Side-chain swaps in a minibinder against the phosphohistidine phosphatase SixA

The binder covers a surface of SixA from Verrucomicrobiota made up of a loop near the N-terminus and the neighbouring helices, where small nonpolar patches lie among charged side chains, many of them basic. All structures and all changes in binding described here come from computation, and none has been checked by experiment.

Target sequence: MKLYFLRHAAALDGADDAKRPLSNTGRQQARKLARFLRRSGVAFDLAFTSPLVRAKQTAAIVLDITNAPQPVKAQETPVLLNETSADLFADWLVRLPEAVHVLLVGHEPSLSARVRRMLGLERADALELSKGAVACVKTADRRVGSLKFLLTPKSLGLDGSRQV

Starting binder, 74 residues in four helices: QFNLGEEYKRILSKEEFAEILWGAFGAYLKPLSKEEYEETVDDYYEDFKRNRRFLYDLFYDLLGEEKARRLLNR

Each design is made from, and compared with, the best one so far, called the incumbent. A swap is carried forward only if its design becomes the incumbent.

1. N73R leaves predicted binding essentially unchanged. Position 73, in binder helix 4, has no lasting contact with the target as either asparagine or arginine, so the added charge finds no partner there. Elsewhere, binder D43 settles against target R27 and binder Y28 loses touch with target D13. The starting design remains the incumbent.

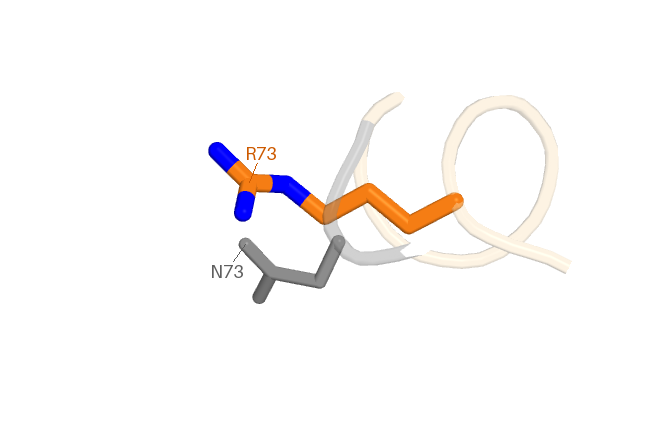
N73R, with the old side chain in gray and the new in orange; target residues, blue in the close-ups, are too distant to appear here. Dashes in these pictures mark polar contacts in a single prediction; a bond that most other predictions lack is treated as absent in the text.

2. With T40N, predicted binding is greatly reduced. In helix 2, T40 hydrogen-bonds to target N24 through both backbone and side chain, whereas the variant cannot be placed reliably on the target. Asparagine is also polar, so the site probably depends on threonine's particular shape and reach.

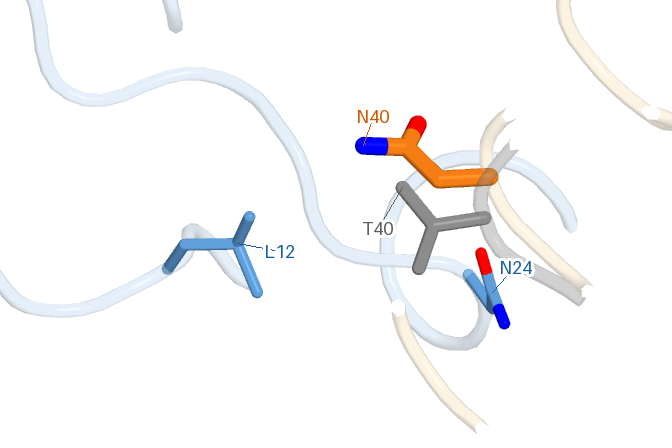
T40N overlaid on the incumbent's pose, with target L12 and N24.

3. L32F sharply reduces predicted binding. This binder loop leucine only grazes target L12, yet the variant has no dependable bound arrangement. So light a contact does not explain the loss, although the ring may be hard to fit into the loop.

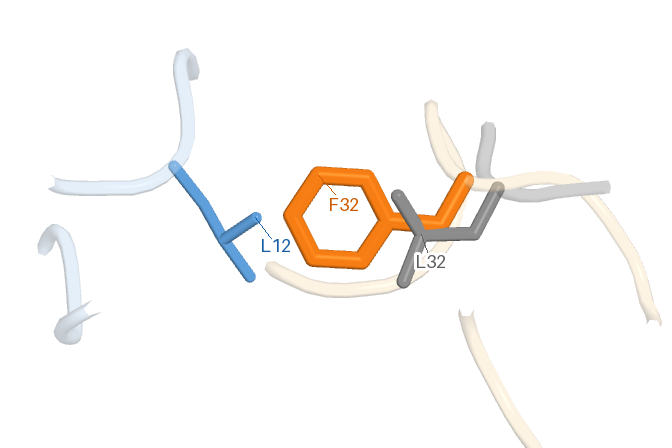
L32F overlaid on the incumbent's pose, beside target L12.

4. Predicted binding is greatly reduced by Y28F. From helix 1, Y28 lies against target loop residues L12, D13, G14, K19, R20 and P21 and hydrogen-bonds to the backbone of target D16. Phenylalanine lacks only the hydroxyl, but no convincing complex emerges, suggesting that this hydrogen bond secures the ring in the loop.

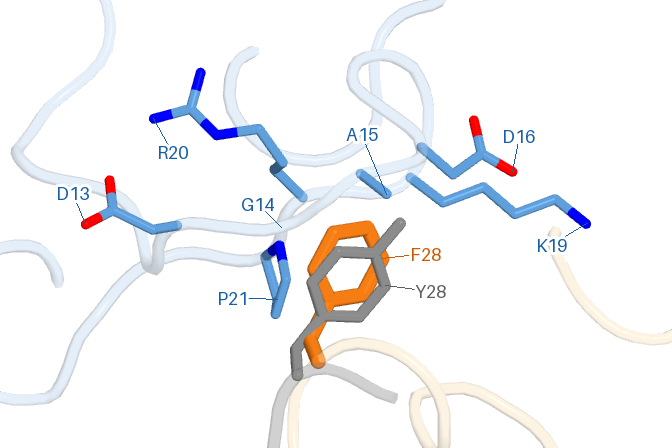
Y28F among target D13 to D16 and K19 to P21.

5. A68F improves predicted binding. Neither side chain at this helix 4 position keeps contact with the target, and binder D61 loses its salt bridge to target K56, so the contacts do not account for the gain. Better packing within the binder is one possibility. This design becomes the incumbent.

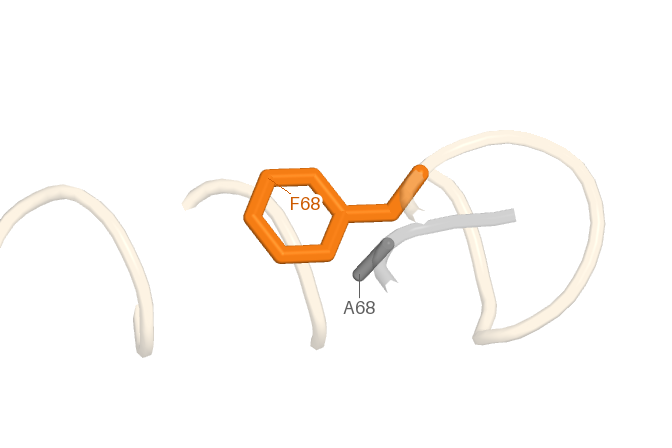
A68F, with no target residue near enough to draw.

6. For D61E, predicted binding is strongly reduced. In the incumbent, D61 of helix 3 only brushes target K56, and the glutamate has no persistent partner. The charge is the same, which points to the extra length, but the small contact lost does not explain so large an effect.

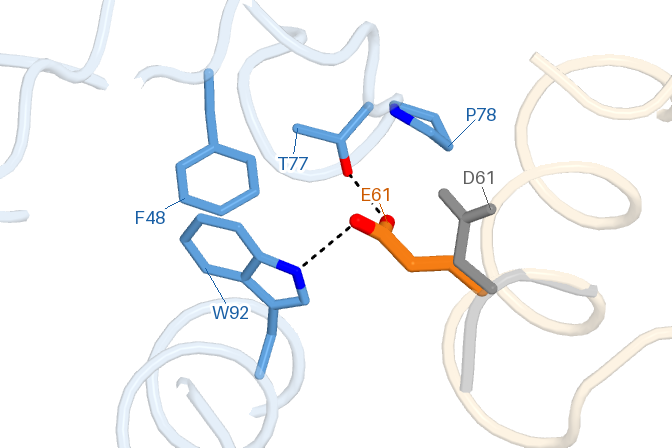
D61E, with the incumbent overlaid on the variant's pose, near target F48, T77, P78 and W92.

7. Y28H greatly reduces predicted binding. Tyrosine's broad contact with the target loop gives way to an uncertain placement of the binder. Histidine can form hydrogen bonds, but its smaller ring probably cannot reach the backbone of target D16.

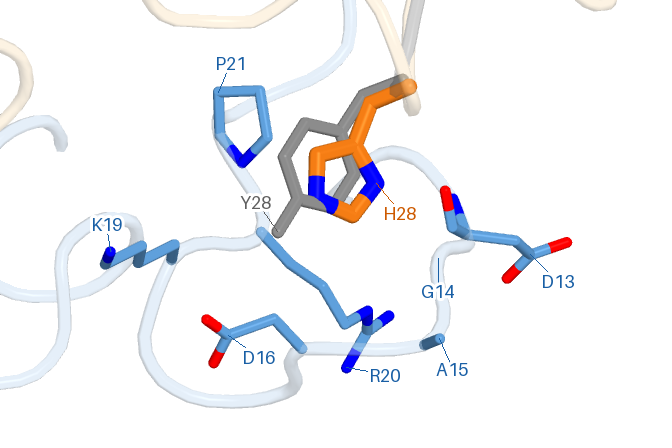
Y28H overlaid on the incumbent's pose, with target D13 to D16 and K19 to P21.

8. With D47W+R50N, predicted binding is much reduced. In helix 2, D47 forms salt bridges with target R27 and R31, while R50 pairs with target D64 despite lying near the like charge of R31. The variant lacks both charges and has no well-defined docking position. Lost ion pairs are a plausible cause, but the two swaps cannot be judged separately.

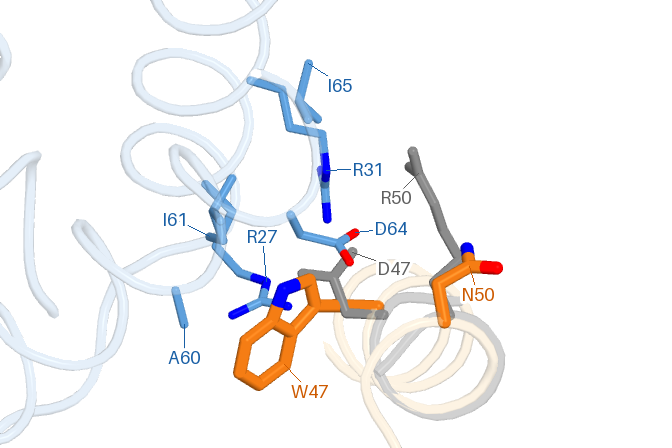
D47W+R50N overlaid on the incumbent's pose, with target residues including R27, R31 and D64.

9. P31N+E35K reduces predicted binding severely. Neither P31, in a binder loop, nor E35, in helix 2, steadily touches the target, so direct contacts do not explain why the variant lacks a reliable placement. Removing proline may loosen the loop, or lysine may be unwelcome near a basic surface.

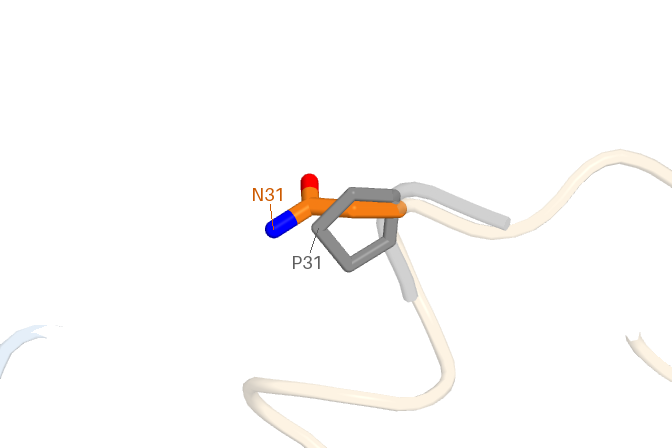
P31N overlaid on the incumbent's pose, with no target residue in range.

10. Predicted binding is strongly reduced with Y28R. Arginine still lies against target K19 and P21, but it hydrogen-bonds to the backbone of target A15 instead of D16 and gives up the packing with L12, D13, G14 and R20. A flexible, charged chain appears to fit this loop poorly, and the return of binder D61's salt bridge to target K56 does not compensate.

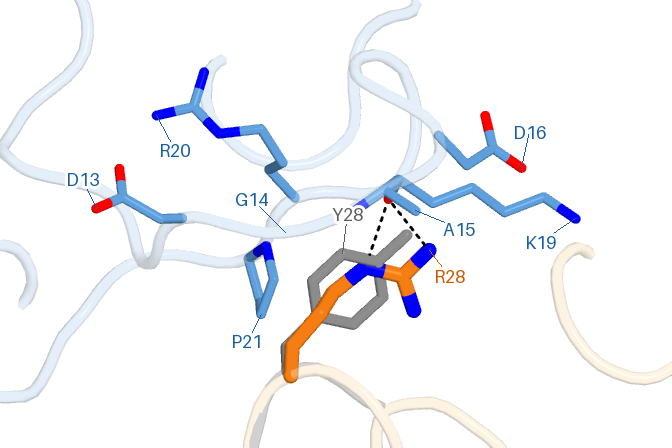
Y28R with target residues including A15, D16, K19 and P21.

11. F25K greatly reduces predicted binding. The helix 1 phenylalanine rests on target P21 and V53, and with lysine there is no trustworthy model of the complex. The likely cost is the exchange of a nonpolar contact for a charge that is hard to bury.

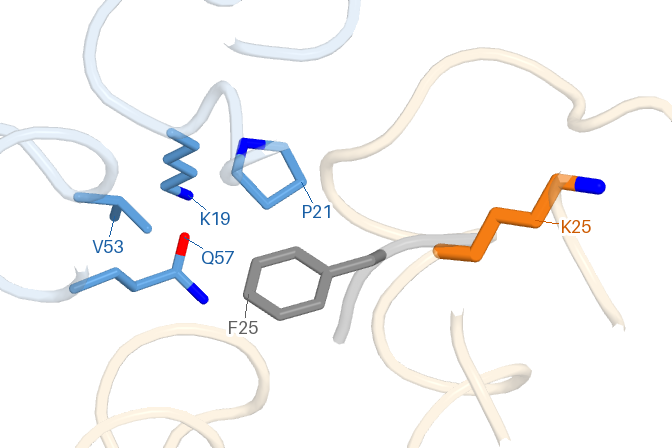
F25K overlaid on the incumbent's pose, with target K19, P21, V53 and Q57.

12. With N51H, predicted binding is reduced. The binder's loop asparagine lightly touches target A60 and D64, whereas histidine sits more firmly against D64. Closer contact brings no benefit here, perhaps because the ring suits the site less well than a small amide.

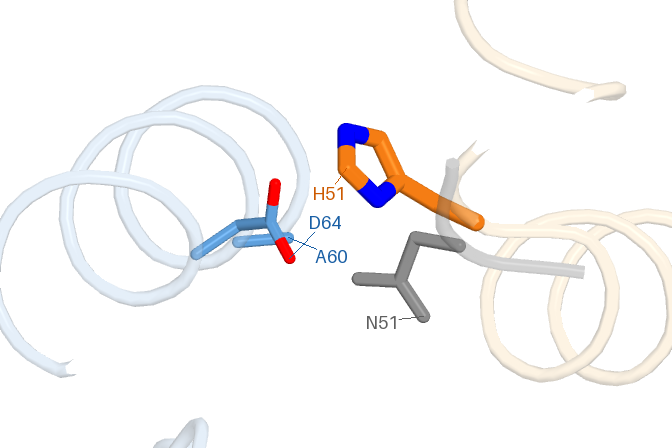
N51H beside target A60 and D64.

13. Y28Q leaves predicted binding sharply reduced. Where tyrosine spans the target loop, glutamine yields no credible bound position. Together with Y28F, this suggests that neither a polar tip nor a ring alone can stand in for tyrosine.

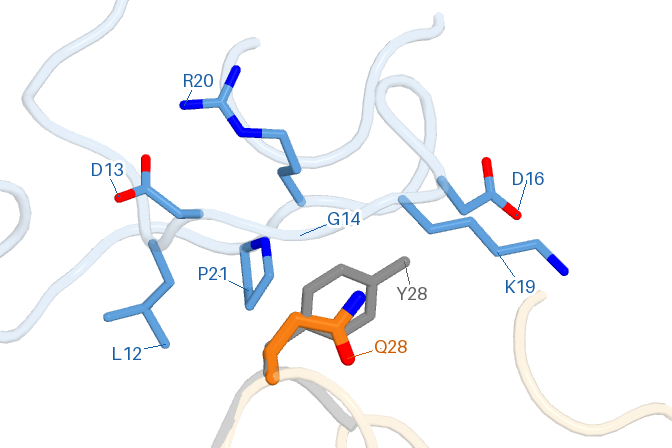
Y28Q overlaid on the incumbent's pose, with target residues including L12, D16 and P21.

14. Y28A reduces predicted binding. Alanine retains contact with target L12 and P21 but loses the rest of the loop, including the hydrogen bond to D16. The penalty is milder than with phenylalanine, histidine, arginine or glutamine, possibly because a gap is easier to tolerate than a mismatched larger group.

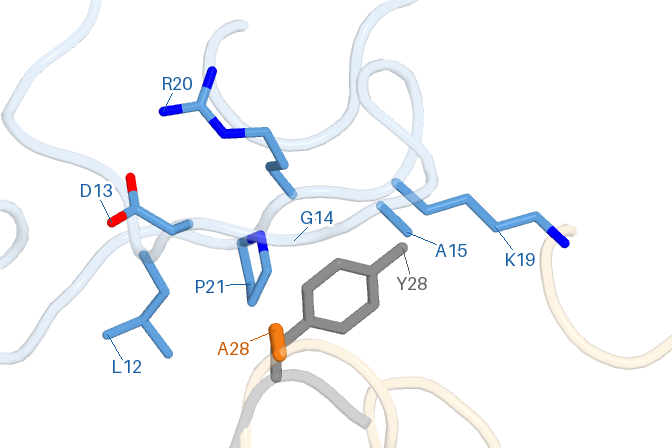
Y28A with target L12 to A15 and K19 to P21.

15. Predicted binding is improved by A27E. Alanine at this helix 1 position has no regular target partner, while glutamate reaches the backbone of target A15 and forms a hydrogen bond. This plausibly adds a second hold on the loop that binder Y28 occupies. The design, carrying A27E+A68F, becomes the incumbent.

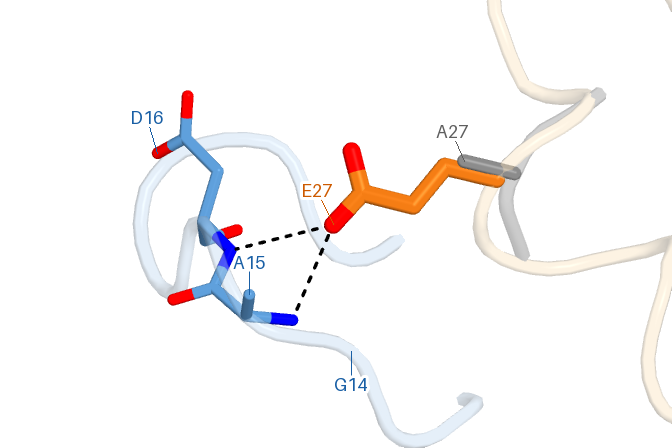
A27E beside target G14, A15 and D16.

16. With E39R, predicted binding is about unchanged. Both side chains at this helix 2 position merely skim target N24, which may be why reversing the charge matters so little. The incumbent keeps E39.

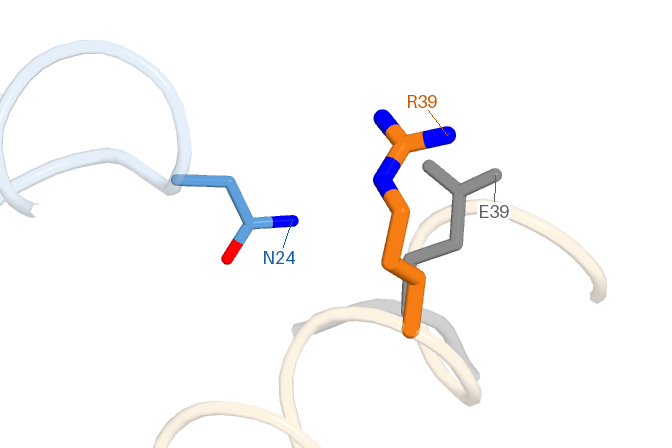
E39R beside target N24.

17. F54M+L62V improves predicted binding. In helix 3, F54 lies against target K56, Q57 and A60, whereas methionine meets A60 and D64. Binder L62 leans on target K19, whereas V62 hydrogen-bonds to it through the binder backbone and touches target V53. Elsewhere, binder R50 pairs with target D64 and escapes the like charge of target R31, while binder Y44 loses a hydrogen bond to the target L22 backbone and binder L58 leaves target V53. The helix may seat better overall, though neither swap can be credited alone. Both pass into the new incumbent.

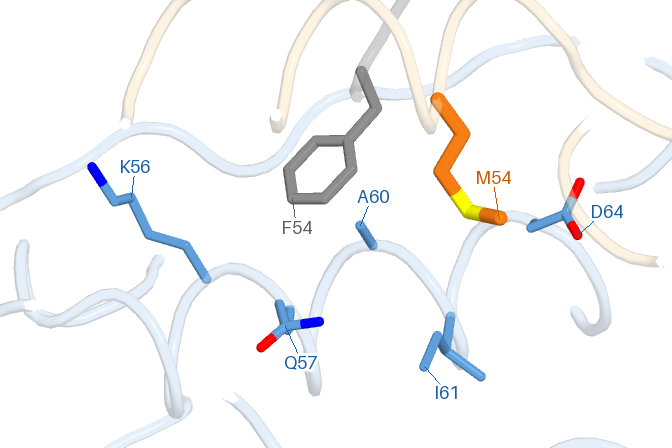
F54M with target K56, Q57, A60, I61 and D64.

18. For F25Y, predicted binding is reduced. Tyrosine keeps target P21 and gains a hydrogen bond to target Q57, but loses V53. Binder L58 also picks up target A60, and binder R50 again approaches target R31. As with F25K, the result suggests that this patch prefers a wholly nonpolar side chain.

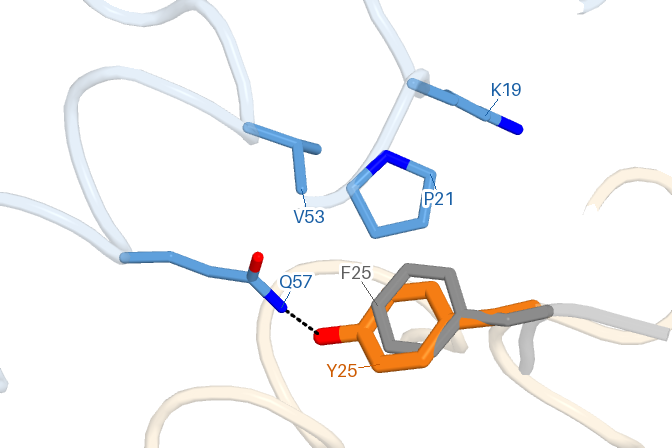
F25Y with target K19, P21, V53 and Q57.

19. M54L leaves predicted binding effectively unchanged. Leucine contacts target A60 and D64 just as methionine does, so either aliphatic side chain seems adequate. The incumbent retains M54.

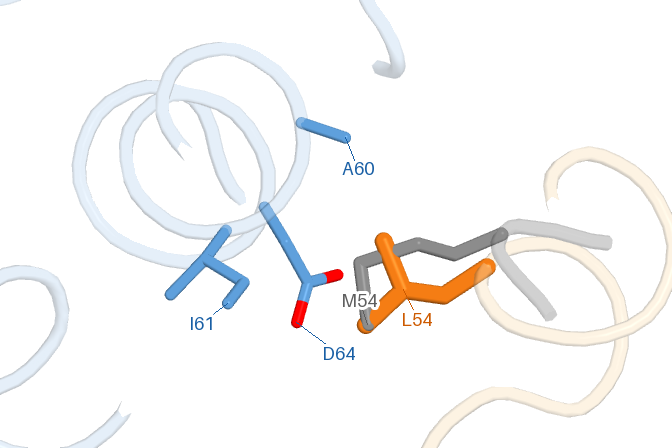
M54L with target A60, I61 and D64.

The best design overall is design 17, which carries A27E+F54M+L62V+A68F. Its predicted binding is greatly improved over the start, and its interface is modelled with confidence.

Final sequence: QFNLGEEYKRILSKEEFAEILWGAFGEYLKPLSKEEYEETVDDYYEDFKRNRRMLYDLFYDVLGEEKFRRLLNR

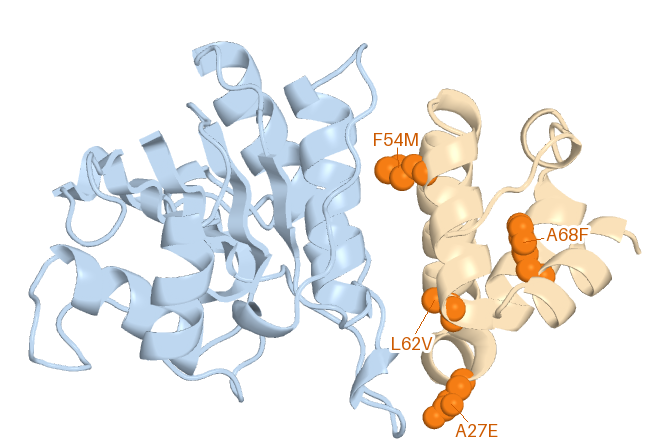
The final complex, with the target in pale blue, the binder in pale orange and the side chains that differ from the start as orange spheres.

Against this target, the predictions favor tyrosine at binder position 28, with its ring along the target loop from L12 to P21 and a hydrogen bond to the D16 backbone. Every replacement tried there reduces predicted binding. Nearby, they favor phenylalanine at position 25 over target P21 and V53, and glutamate at 27, although its bond to target A15 is not a steady feature of the final model.

In helix 2, the favored design has T40 hydrogen-bonded to target N24, Y44 to target R27 and Q57, and the acidic D43 and D47 facing the basic patch of target R27 and R31. Binder R50 and N51 engage target D64. Helix 3 offers aliphatic side chains: methionine or leucine at 54 against target A60 and D64, L58 against target Q57, and V62 against target V53. Its D57 and D61 form salt bridges with target K73 and K56, respectively. Phenylalanine is favored at 68 without any steady target contact.

The predictions argue against polar groups at binder position 25, against removing the charges at 47 and 50 together, and against P31N+E35K. They also disfavor larger side chains at 32, 40, 51 and 61, even where the swap looks conservative or the original contact is light.